Student: The target is a HypC/HybG/HupF family hydrogenase formation chaperone from Shewanella.

Target sequence: MCLSIPSRIVELHPEEQAVTVETLGVKRKVSSHLMDEQLALDDYVLIHIGFVMNKIDKADAEQSLALYQEIVAKMNEQEAQS

Starting antibody Fv: VH: DVQLQESGPSLVKPSQTLSLTCSVTGDSITDKIWSWIRKFPGNRLEYMGYVFYRGVSGYNPSLKSRISITRDTSKNQYYLDLNSVTTEDTATYYCANEDLDYWGQGTLVTVSA VL: DIVLTQSPATLSVTPGNSVSLSCRASQSLLIDLHWYQQKSHESPRLLIKAASTRVSGIPSRFSGSGSGTDFTLSINSVETEDFGMYFCQQDFTELWTFGGGTKLEIK

Tutor: Every structure and effect here comes from comparing computed predictions, not from measurement.

Student: Numbering each chain sequentially, should heavy-chain D99Y with light-chain D91Y be considered a gain-of-binding mutant?

Tutor: No, it is predicted to lose a great deal of binding. Heavy-chain D99 hydrogen-bonds to target H48, while light-chain D91 touches target I49 and makes a backbone hydrogen bond with G50. The tyrosines may be too bulky here, but without a reliable modelled pose that is a guess.

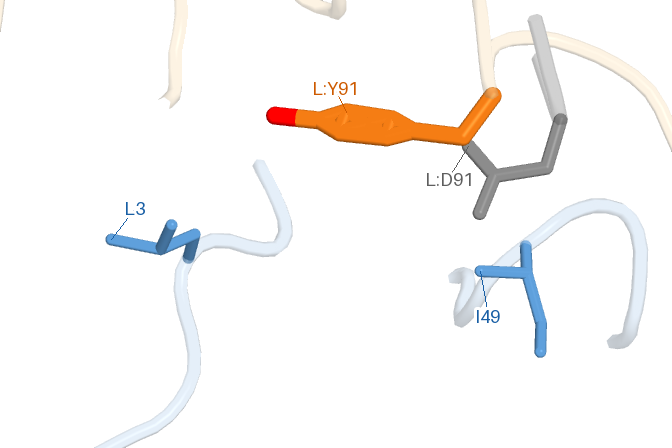
Light-chain D91Y near target L3 and I49, with the old side chain gray, the new one orange and target residues blue. The close-ups each come from a single predicted structure, whose polar contacts are dashed; the text follows the consensus of the predictions, so the two can differ.

Student: Should heavy-chain F52D with light-chain S52F bind worse than the starting design?

Tutor: No, it should bind better, and both changes are kept. Heavy-chain D52 retains the contact with target L34 and adds a hydrogen bond to H33. Light-chain S52 had no steady partner, whereas phenylalanine reaches the hydrophobic V72 and M75 on a target helix. Nearby, heavy-chain Y53 meets target L34, and light-chain I31 and S65 meet target Y68 and E79, though light-chain E94 leaves target S31. Either change could be responsible.

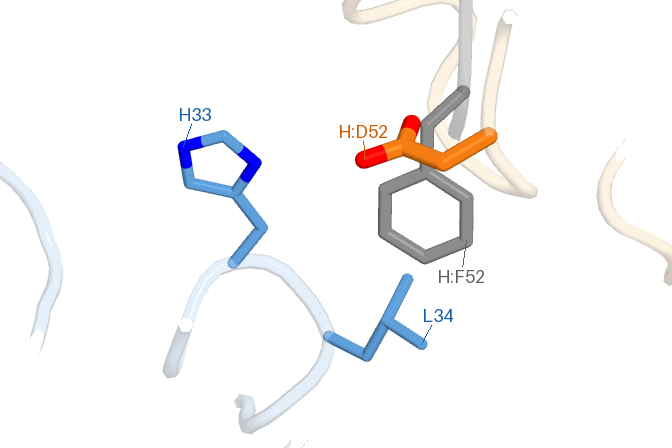
Heavy-chain F52D beside target H33 and L34.

Student: Any binding penalty from light-chain T53I with F92Y?

Tutor: Yes, a predicted penalty. Light-chain 53 goes from grazing target M1 to resting against C2. Tyrosine at 92 preserves the contacts with target R28 but loses V26, and light-chain S65 leaves target E79. Losing the hydrophobic valine contact may be part of the cost.

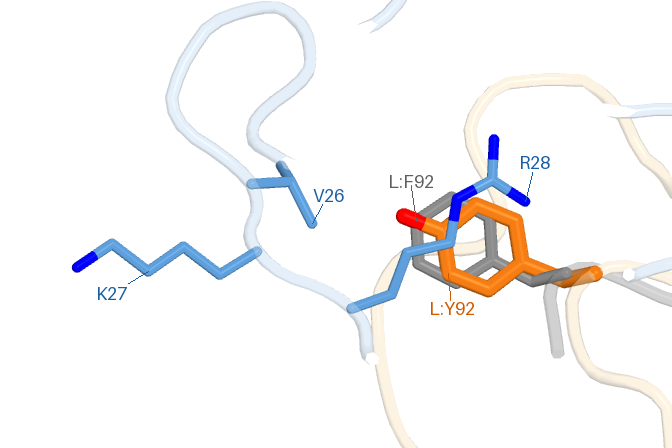
Light-chain F92Y with target V26, K27 and R28.

Student: Does light-chain W96F make the antibody bind better?

Tutor: Yes, predicted binding goes up, so it is carried forward. This CDR-L3 ring still lies against target I49, and heavy-chain D52 gains packing with target H33. Yet tryptophan's hydrogen bond to the I49 backbone disappears, as does light-chain D91's to target G50. Perhaps the smaller ring fits more easily; the contacts alone don't explain the gain.

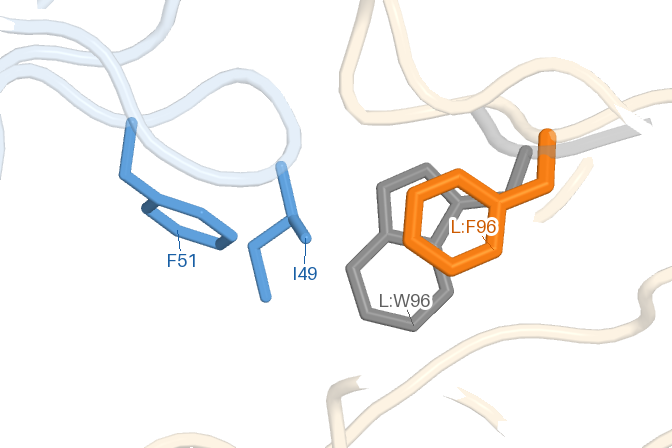
Light-chain W96F beside target I49 and F51.

Student: Would heavy-chain I33V with R54F count as a gain of binding?

Tutor: No, the model has it losing binding. Heavy-chain 33 trades target F51 for I49. Arginine at 54 forms a salt bridge with target D36 and hydrogen bonds to the backbone of H33 and L34. Phenylalanine can lean on that loop but supplies neither kind of bond, a likely cost. Heavy-chain D52 also loses its packing there.

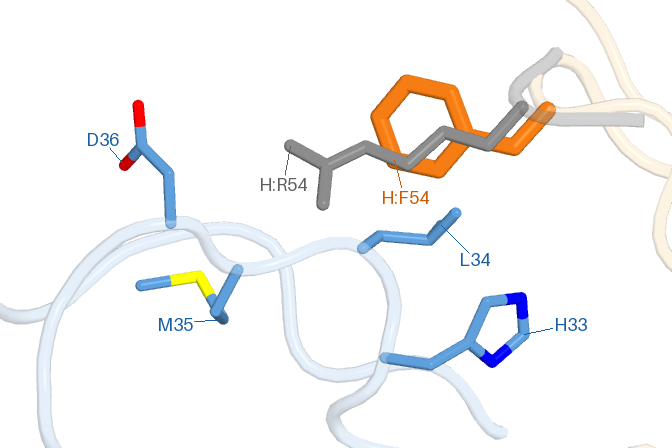
Heavy-chain R54F by target H33, L34, M35 and D36.

Student: Should heavy-chain Y50E with light-chain D91N bind worse than the best design so far?

Tutor: Yes, far worse in the prediction. Heavy-chain Y50 rests on target F51, and light-chain D91 on target I49. Replacing a ring with a charge beside that hydrophobic patch may be costly, but no dependable pose emerges, and I can't separate the two changes.

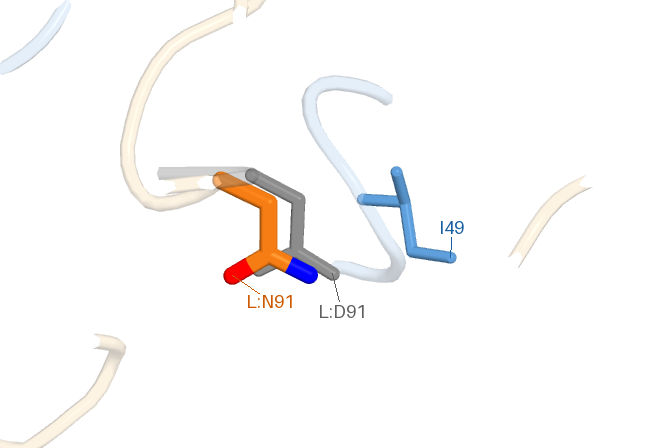
Light-chain D91N next to target I49.

Student: Is there a penalty for heavy-chain D52F with R54K?

Tutor: Yes, one is predicted. Phenylalanine touches target L34 but gives up aspartate's hydrogen bond to H33. Lysine preserves the salt bridge to target D36 without arginine's backbone bonds or packing. That suggests this loop needs more than a matching charge.

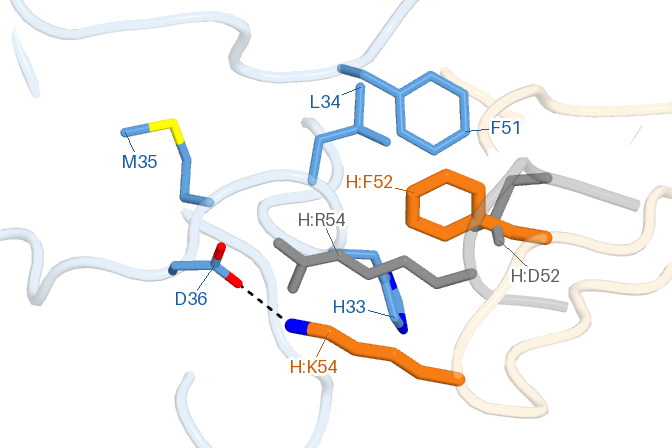
Heavy-chain R54K and D52F with target H33, L34, M35, D36 and F51.

Student: Does light-chain S28N improve binding?

Tutor: No, predicted binding stays about the same, so serine remains. Both small polar side chains touch target V26 from CDR-L1, and the amide finds no new partner.

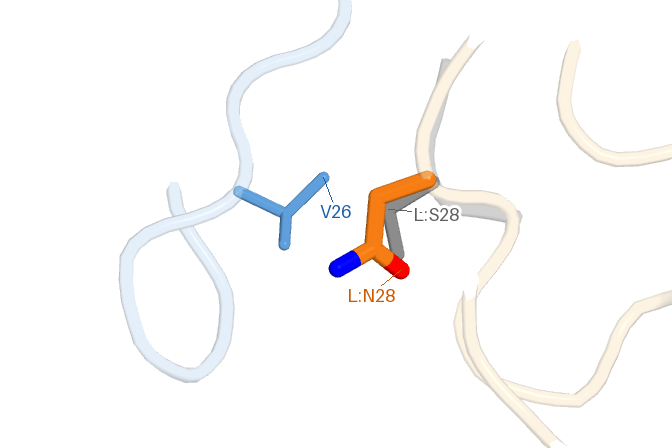
Light-chain S28N beside target V26.

Student: Is heavy-chain D99E with light-chain F92Y a gain-of-binding mutant?

Tutor: No, the predicted loss is large. The longer acid at heavy-chain 99 only brushes target M1 and H48, and heavy-chain E98 takes over the hydrogen bond to H48. Light-chain Y92 again loses target V26, and heavy-chain D52 packs less against target H33. Side-chain length may matter at 99, though that change isn't isolated.

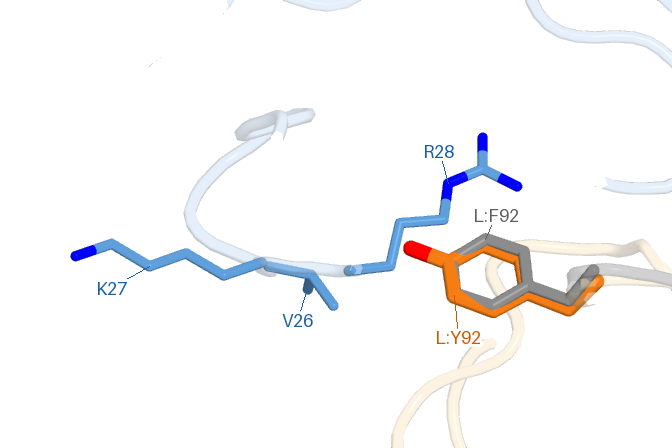
Light-chain F92Y alongside target V26, K27 and R28.

Student: Would you expect heavy-chain D52G with Y53D to bind worse than the best design so far?

Tutor: Yes, it is expected to bind worse. Glycine gives up the hold on target H33 and L34, aspartate at 53 hardly reaches L34, and heavy-chain R54 stops packing against it. Heavy-chain D99 and light-chain H34 pick up target M1, apparently too little to compensate.

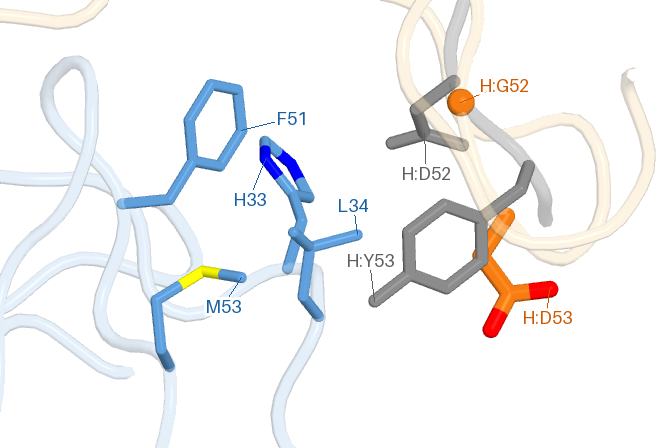
Heavy-chain D52G and Y53D with target H33, L34, F51 and M53.

Student: Any binding penalty from heavy-chain D52H with Y53F?

Tutor: Yes, the model predicts a penalty. Histidine keeps target L34 but not the hydrogen bond to H33, and phenylalanine at 53 has no lasting contact. Heavy-chain R54 loses part of its grip on that loop, and light-chain S65 leaves target E79. These CDR-H2 residues seem to depend on one another.

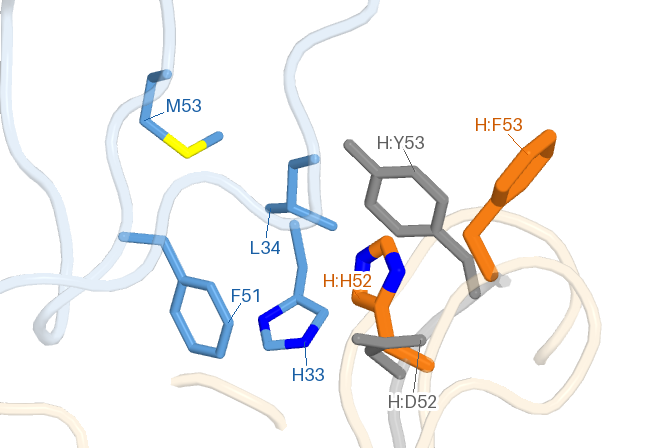
Heavy-chain D52H and Y53F near target H33, L34, F51 and M53.

Student: Do light-chain A50E and T53F make it bind better?

Tutor: Yes, predicted binding rises, and both are kept. Neither CDR-L2 position had a steady contact. Now glutamate lies against target C2 and hydrogen-bonds to the L3 backbone, while phenylalanine covers target M1 and L3. Light-chain F52 also reaches target N76. The pair plausibly suits the target's N-terminus, which offers both hydrophobic side chains and an available backbone.

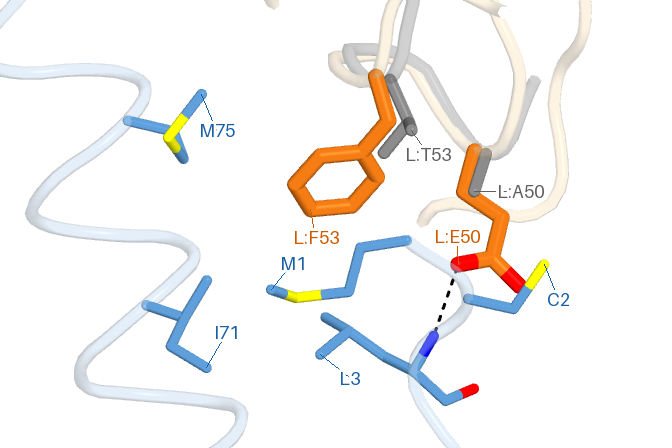
Light-chain T53F and A50E with target M1, C2, L3, I71 and M75.

Student: On this new background, is heavy-chain D52F with R54K a gain-of-binding mutant?

Tutor: No, it is again predicted to lose binding. Contact with target L34 and the salt bridge to D36 survive, but the hydrogen bonds to H33 and the loop backbone go. The added light-chain contacts don't seem to make those dispensable.

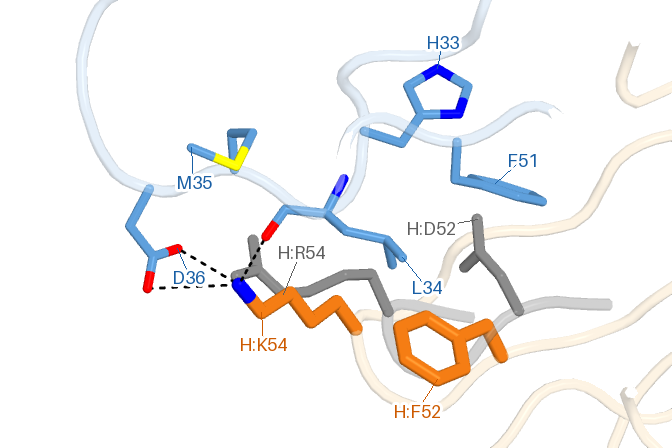
Heavy-chain R54K and D52F beside target H33, L34, M35, D36 and F51.

Student: Should heavy-chain D52K with Y53W bind worse than the best design so far?

Tutor: Yes, it should bind far worse. Both new side chains still touch target L34, but position 52 no longer bonds to H33, and heavy-chain R54 loses its backbone bonds and L34 packing. Extra bulk, or a positive charge close to the arginine, may unsettle the arrangement.

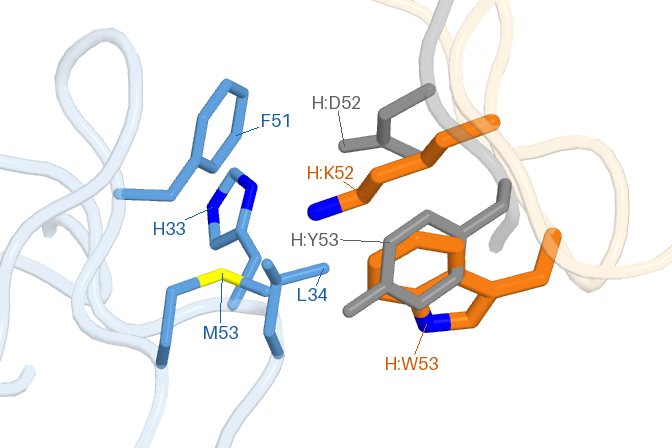
Heavy-chain D52K and Y53W with target H33, L34, F51 and M53.

Student: Does heavy-chain E98W carry a penalty?

Tutor: Yes, a large predicted one. Glutamate simply touches target I49, while tryptophan adds F51 and a hydrogen bond to the I49 backbone. However, heavy-chain D99 loses its bond to target H48, and heavy-chain D52 leaves target L34. The big ring probably wins its contacts by displacing more valuable ones.

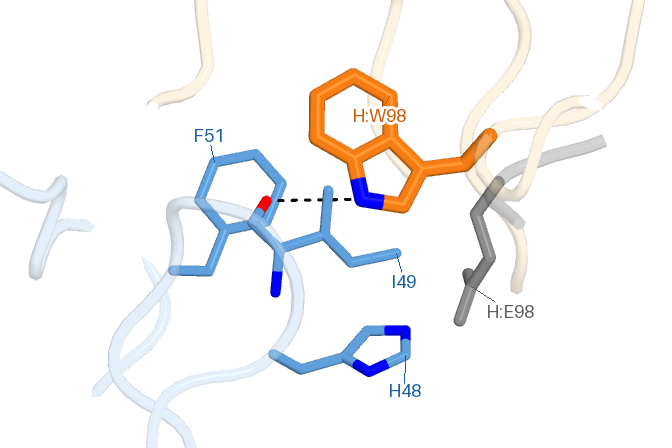
Heavy-chain E98W by target H48, I49 and F51.

Student: Does heavy-chain Y53K make it bind better?

Tutor: No, computed binding is about the same, and tyrosine stays. Lysine touches target L34 just as tyrosine does, presumably through its hydrocarbon stem, so a ring seems optional here.

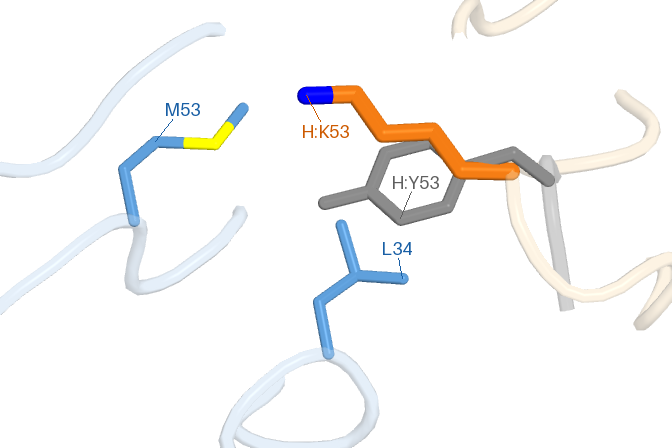
Heavy-chain Y53K near target L34 and M53.

Student: Which design is best overall?

Tutor: The one with heavy-chain F52D and light-chain A50E, S52F, T53F and W96F. It has a confidently modelled interface and is predicted to bind far better than the start.

Its sequence: VH: DVQLQESGPSLVKPSQTLSLTCSVTGDSITDKIWSWIRKFPGNRLEYMGYVDYRGVSGYNPSLKSRISITRDTSKNQYYLDLNSVTTEDTATYYCANEDLDYWGQGTLVTVSA VL: DIVLTQSPATLSVTPGNSVSLSCRASQSLLIDLHWYQQKSHESPRLLIKEAFFRVSGIPSRFSGSGSGTDFTLSINSVETEDFGMYFCQQDFTELFTFGGGTKLEIK

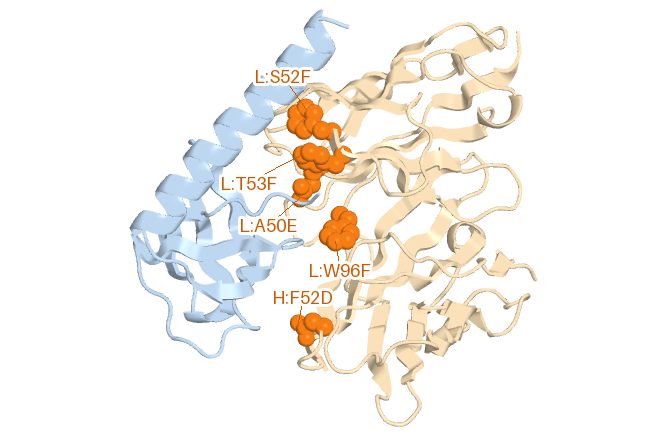
The final complex, with the target pale blue, the antibody pale orange and side chains that differ from the start as orange spheres.

Student: What does this target want from a binder?

Tutor: The predictions favor hydrophobic cover around target I49 and F51, from light-chain F96 and heavy-chain I33 and Y50. Alongside, they favor retaining light-chain D91, heavy-chain E98, and heavy-chain D99 with its bond to target H48.

The target's H33–D36 loop favors hydrogen-bonding partners: a short acid at heavy-chain 52 and arginine at 54, with tyrosine or lysine between them. On the light chain, F92 and D32 serve target V26 and R28, the latter through a salt bridge from D32. Phenylalanines at light-chain 52 and 53, with glutamate at 50, extend the interface to the target's helix and N-terminus.

The predictions argue against bulk at heavy-chain 98 and against changes that trade CDR-H2's hydrogen bonds for packing or charge alone. Tyrosine at light-chain 92 and replacements of light-chain D91 or heavy-chain D99 also look risky, though each appears only in paired changes.